A valine on one of the target's helices sits in the middle of our site, flanked by tyrosines and small hydrophobic residues, with charged side chains around the rim. The target is a Rap1a immunity protein domain-containing protein, and the binder is a nanobody.

The target sequence is MKKLLAALLFAASAASAQVTGNTLLDNIESNEYMLKSHALGYITGIFQFTRGTAHCSPDGVTFGQARDVVHNYLKIEPKYRHLDGYVIVVVVFGATWPCKGQI

The starting nanobody is QVQLQESGGGLVQPGGSLRLSCAASGSFDIILWMGWYRQAPGKQREQVATILGEGFTIYADSVKGRFTISRDNAKNTVYLQMNSLKPEDTAVYYCNAVSVDSGNTLSNSWGQGTQVTVSS

Modelled complex:
């Protein structure tokens, strides 16, 4: 029982591995549609839920643009790819589409 | 928390140049974002330039080609080289930083501002 619980905890820890900038970059650039879709869903979920608070993108910005802005940052800044994907995405959106009078 | 100290503002003639500096100090793990905002009298604060990490830069359209942001991570200092200055660049320039601590918490910090005046 203790050894089985330890194995389950290791499996749960591995299965709960955090999405990082490395994960996002790999998934955006993957040849597998499911991985690309996961990255797009992750990025667009943050884009929609943080609109008006962490960023103020105009109405015409597409989900593809949001992904492309994140992708470009990840390609040129390897130093921070190990950080939480949420932190990277939120910071990139706030810098790209700042809210006037806020921050 | 992060404390920001600006320097380098002043009075300059149109077409002139200034270099702003902002040094960060205090308690933080990583400063992800450093940048400059400006506010003219009666206007909202607007982004001028931001640098994420070491080389990802974003500029307001009104300053592209004239202003250059750079960062010295060893000194936690951001610079704004302002060339070809115009009267419409007259404003208080504020340094801004977004930092992450060991608990993955984002913090947003502002300097006190430095006046830039462009007039003949």

Every structure and outcome here is computed, with a model's assessment of the interface standing in for an assay. Numbering is sequential along each chain.

That valine is the target's V91, and the binder's L32, W33, L52 and L106 all gather around it. Nearby, CDR2 runs past the target's Y73, I76 and E77. Each design makes substitutions in the binder and is compared with the best so far, the incumbent.

## Arginine at 55

We begin with G55R, which is predicted to bind much more tightly. The CDR2 glycine offers only a backbone hydrogen bond to the target's E77. Arginine keeps that and adds one to the backbone of the target's I76. Its positive charge may also help where the binder's E54 now lies close to E77, two acids side by side. This design becomes the incumbent.

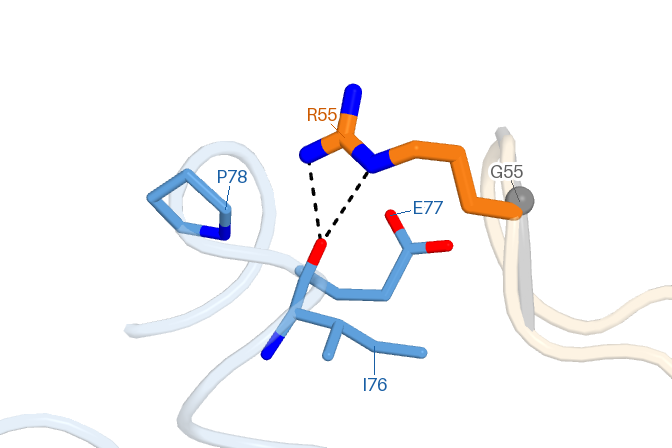
G55R beside the target's I76, E77 and P78, with the old side chain gray, the new one orange and target residues blue. In every panel, a dashed line is a polar contact in that particular model; a bond that most other predictions lack is treated as absent in the text.

## Leucine at 58

I58L is computed to be unfavorable. Isoleucine at this CDR2 position rests against the target's A95 and T96, while leucine reaches only A95. The two are the same size, so the position of the branch probably matters.

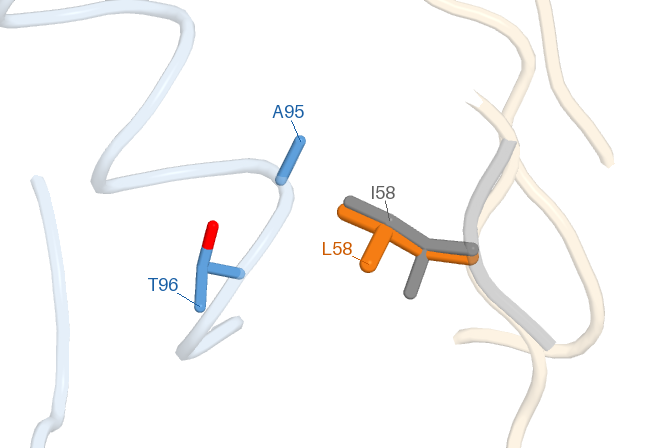
I58L with the target's A95 and T96.

## Asparagine at 53

With G53N, the model makes binding far less likely. This CDR2 glycine just grazes the target's Y73, E77 and Y80, and with asparagine no reliable complex emerges. There may be no room for the side chain, or the loop may need glycine's backbone freedom.

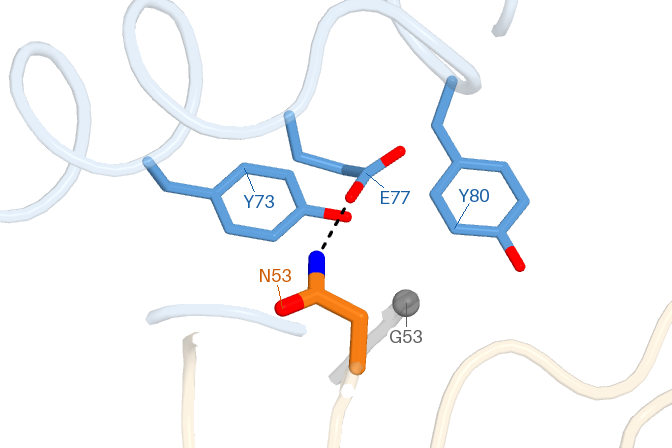
G53N near the target's Y73, E77 and Y80.

## Positions 32, 52 and 96

L32I/L52N/N96S is predicted to bind much worse. In the incumbent, L32 of CDR1 lies against the target's Y80, L83 and V91, and L52 of CDR2 covers Y73, V91, V92 and A95. N96, in CDR3, has no lasting contact. The model cannot place the variant with confidence. A polar amide on that hydrophobic surface could be costly, but we cannot separate the three substitutions.

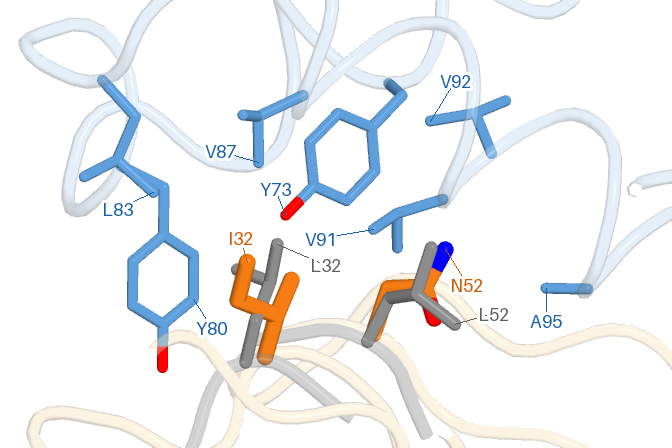
L32I/L52N among target residues including Y73, Y80, L83 and V91.

## Positions 52, 55 and 56

L52F/R55K/F56M is computed to be strongly unfavorable. It alters L52 and R55 along with F56, which normally leans on the target's Y73 and I76 and hydrogen-bonds to E77 through its backbone. Each swap preserves hydrophobicity or charge, yet the binding mode becomes uncertain, which suggests that CDR2 depends on shape too.

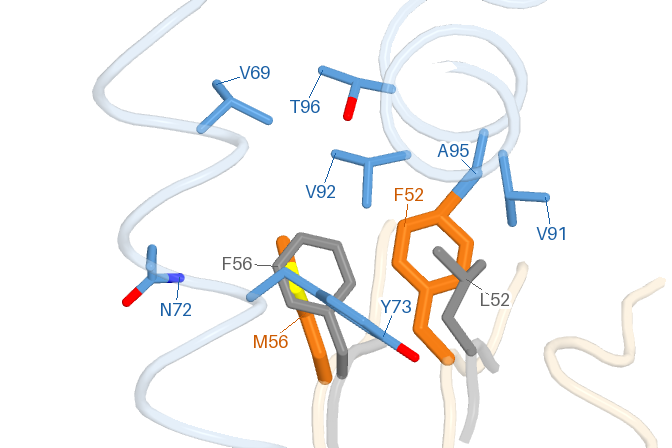
F56M/L52F with target residues including N72, Y73, V92 and A95.

## Positions 52, 56 and 98

The prediction for L52T/F56V/V98L is much weaker binding. Both CDR2 residues facing the target's Y73 shrink, while V98 of CDR3, only at the fringe of the target's V91, grows. Lost hydrophobic coverage is a possible cause, though we have no trustworthy structure to check.

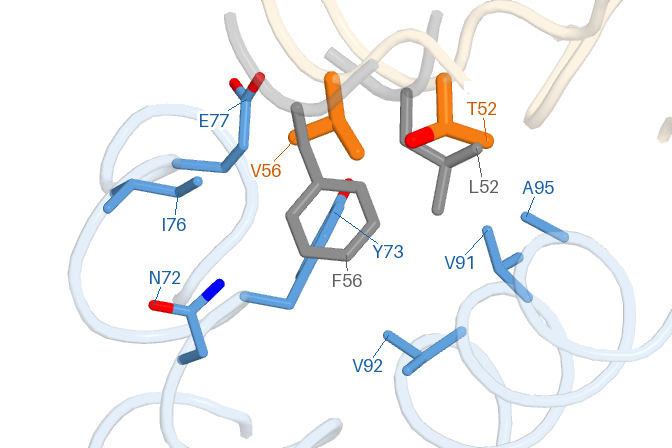
F56V/L52T near the target's Y73, I76, V91 and V92.

## Isoleucine at 96

N96I is predicted to bind worse. Where asparagine has no regular partner, isoleucine brushes the target's I103. Meanwhile the binder's L32 loses L83, W33 loses G94, and framework R45 loses a backbone hydrogen bond to the target's G101. The marginal new contact seems to come at the price of a shifted fit.

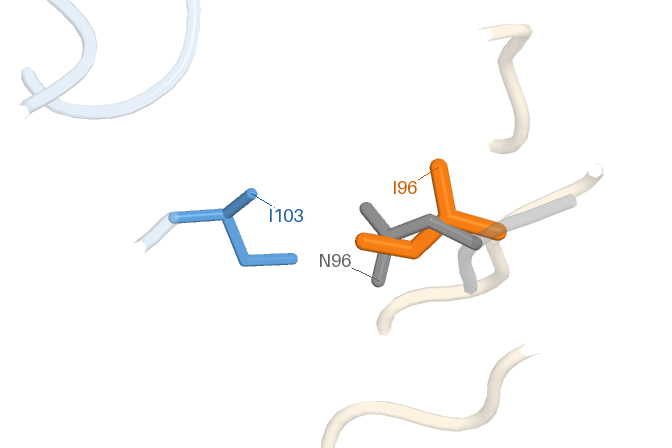
N96I beside the target's I103.

## Threonine at 55

R55T is less likely to bind, by the model. Threonine keeps the backbone bond to the target's E77 and adds a second bond to it, and the binder's L106 picks up V87. But the bond to I76 and the positive charge are gone, and they apparently matter more.

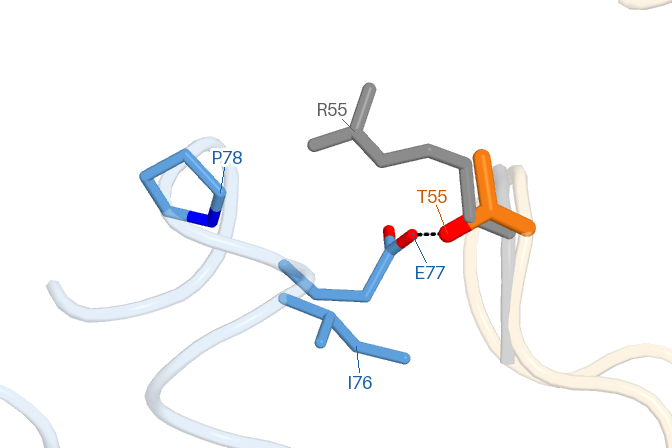
R55T at the target's I76, E77 and P78.

## Positions 52, 56 and 106

L52R/F56Y/L106A is predicted to bind far more weakly. It puts a charge where L52 meets hydrophobic side chains, adds a hydroxyl to F56, and trims the CDR3 leucine that touches the target's V91. No dependable arrangement is found, and any of the three could be responsible.

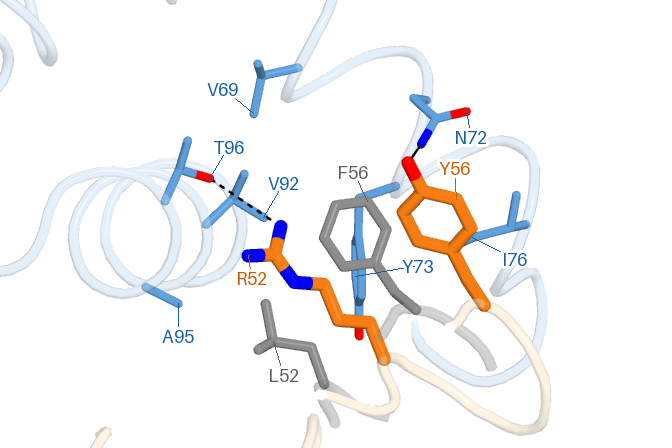
L52R/F56Y with target residues including Y73, I76, V92 and A95.

## Lysine at 32

For L32K, the computed effect is unfavorable. Leucine's packing against the target's Y80, L83 and V91 gives way to a backbone hydrogen bond with Y80. The binder's E54 no longer crowds E77, but that relief seems too little to pay for the lost hydrophobic fit.

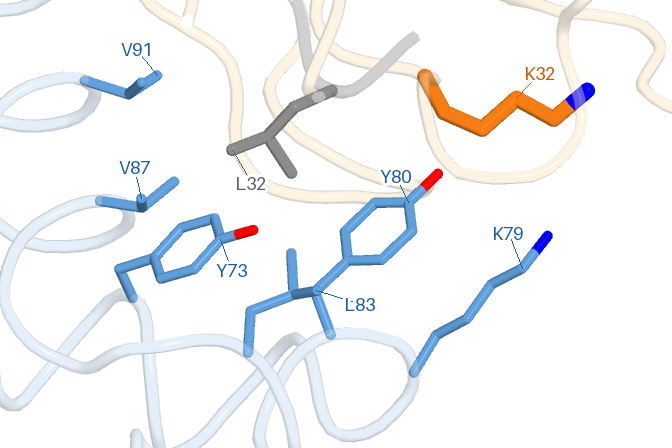
L32K among target residues including Y80, L83 and V91.

## Positions 55, 58 and 104

R55I/I58Y/N104K is predicted to bind much worse. I55 trades hydrogen bonds for packing on the target's I76 and E77, and Y58 still covers A95 and T96. In CDR3, N104 hydrogen-bonds to the target's D84 and packs against D84 and V87, whereas lysine hardly reaches either despite its complementary charge. The binder's Q47 and F56 also lose their bonds to A95 and E77. Together, these polar losses could explain the drop.

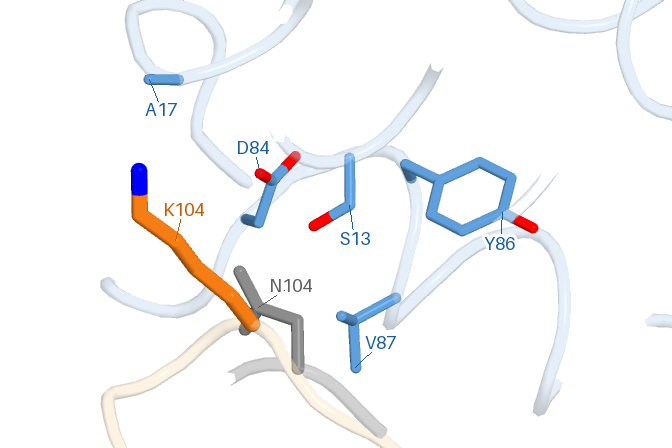
N104K near the target's D84, Y86 and V87.

## Valine at 58

I58V is predicted to bind more tightly and becomes the incumbent. Valine touches the target's A95 and T96 just as isoleucine does, so the contacts do not explain the gain. Both branch at the beta carbon, unlike leucine, and perhaps valine offers that shape in a better size.

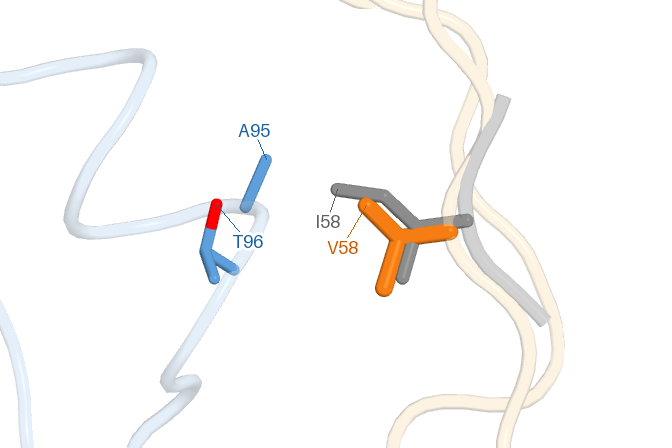
I58V against the target's A95 and T96.

## Arginine at 33

W33R leaves predicted binding about the same. The CDR1 tryptophan spans the target's V91, G94 and A95. Arginine keeps only V91, but the binder's T50 and L52 now meet A95, which may compensate. We keep the incumbent.

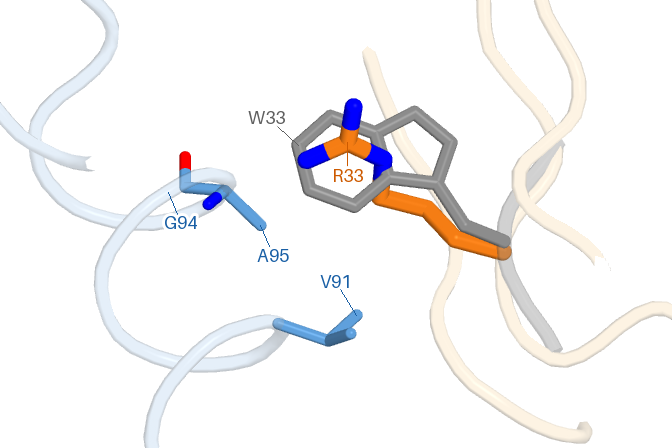
W33R over the target's V91, G94 and A95.

## Lysine at 57

T57K makes no real difference to predicted binding, so the incumbent stays. Neither residue at this CDR2 position holds a contact with the target. Framework Q44 loses touch with the target's G101, at no evident cost.

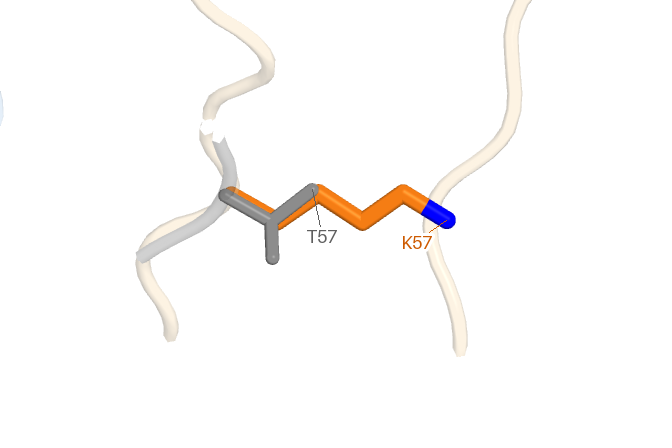
T57K, with no target residue near enough to draw.

## Phenylalanine at 32

L32F is much less likely to bind, by the model. The ring keeps leucine's partners on the target, Y80, L83 and V91, and adds Y73 and I88. Elsewhere the binder's L52 gains A95 and N104 stops packing against D84. The ring may be too bulky for this recess. More contacts need not mean a better fit.

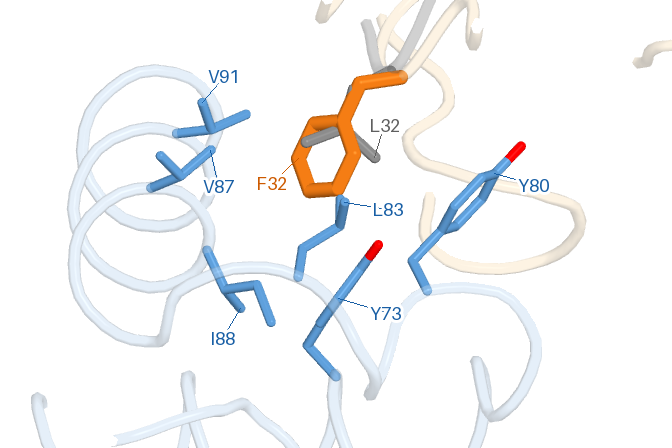
L32F among target residues including Y73, Y80, L83, I88 and V91.

## Leucine at 56

F56L is computed to be highly unfavorable. Phenylalanine lies against the target's Y73 and I76, and with leucine the model finds no convincing complex. Since this substitution comes alone, we can infer that hydrophobicity is not enough here and the broad, flat ring probably matters.

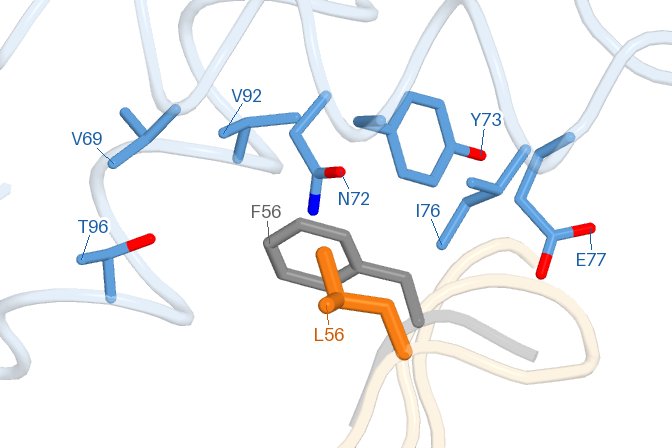
F56L near target residues including Y73, I76 and V92.

## Positions 33, 52 and 102

W33R/L52A/S102D is predicted to bind better, giving us a new incumbent. Replacing tryptophan, R33 now hydrogen-bonds to the backbone of the target's V91 and packs against V91 and A95. A52 gives up leucine's packing and only skims Y73, E77 and V91. The binder's T50, F56 and L106 gain A95, V92 and V90, respectively. Position 102, in CDR3, makes no persistent contact before or after.

W33R alone is neutral in the model, so the gain seems to need at least one companion. Alanine may let its neighbors settle closer, but no design isolates it.

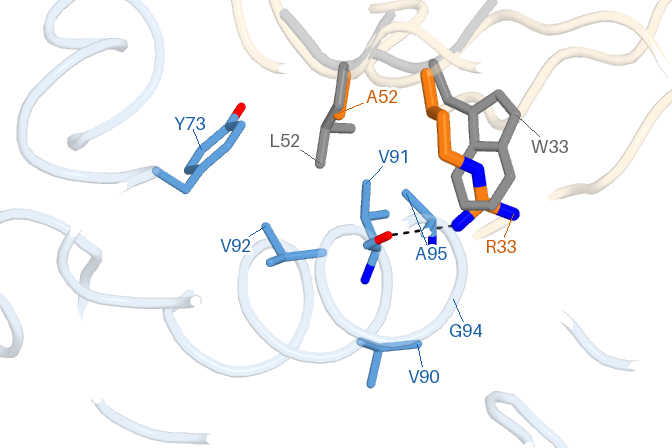
W33R/L52A with target residues including Y73, V91, V92 and A95.

## Methionine at 106

With L106M, predicted binding is essentially unchanged. Leucine covers the target's V87, V90 and V91, and methionine shifts to Y86, V87 and V90. The binder's R33 loses A95 and V100 loses V87. This patch appears to accept either hydrophobic chain, and the incumbent stands.

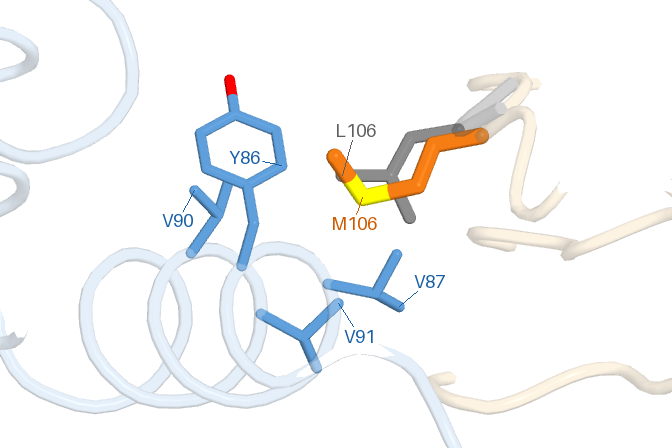
L106M along the target's Y86, V87, V90 and V91.

## Positions 32, 53 and 106

L32M/G53R/L106M is predicted to bind far more weakly, and the nanobody docks differently. M32 leaves leucine's recess for the target's Y86 and V90, R53 forms a salt bridge with D84, far from glycine's old neighbors, and M106 moves to the target's F49 and T50. Since L106M alone is tolerated, suspicion falls on the other two substitutions.

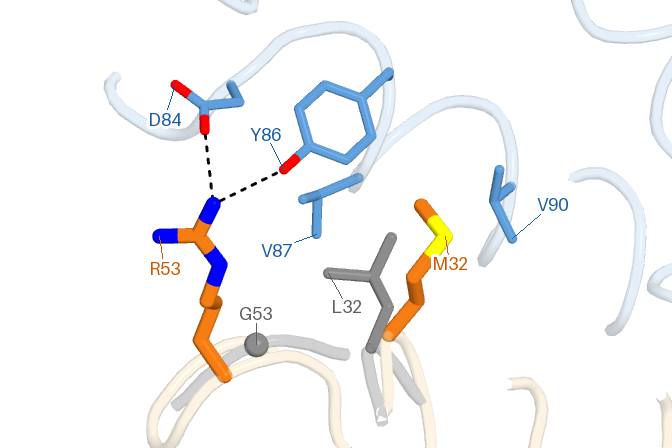
L32M/G53R near the target's D84, Y86, V87 and V90, with the old binder laid onto the new pose.

## What the target wants

The best design overall carries W33R/L52A/G55R/I58V/S102D. It is predicted to bind much more tightly than the start, with a confidently modelled interface.

Its sequence is QVQLQESGGGLVQPGGSLRLSCAASGSFDIILRMGWYRQAPGKQREQVATIAGERFTVYADSVKGRFTISRDNAKNTVYLQMNSLKPEDTAVYYCNAVSVDDGNTLSNSWGQGTQVTVSS

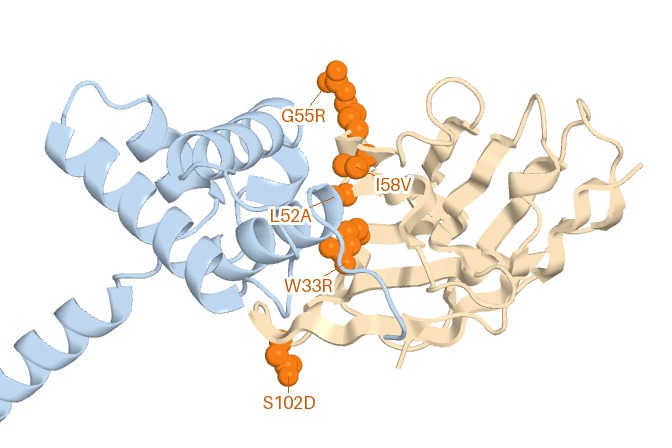
The final complex, with the target pale blue, the binder pale orange and side chains that differ from the start as orange spheres.

The predictions favor a closely fitted hydrophobic center: leucine at binder position 32 against the target's Y80, L83 and V91, and phenylalanine at 56 against Y73, I76 and V92. They favor glycine at 53, compact valine at 58 over the target's A95, and leucine or methionine at 106. Arginine at 33 and alanine at 52 are favored as part of a combination that includes D102.

At the rim, the model prefers arginine at 55, beside the target's E77, although its bond to I76 does not persist in the final complex. That complex retains CDR2's backbone bonds to E77, the salt bridge from the binder's E54 to K79, and framework bonds from Q47 and R45 to the target's A95 and G101.

The predictions argue against charge or a ring at 32, a larger residue at 53, losing the ring at 56, leucine at 58 and isoleucine at 96. Throughout, they favor side chains that fit the surface over those that merely touch more of it.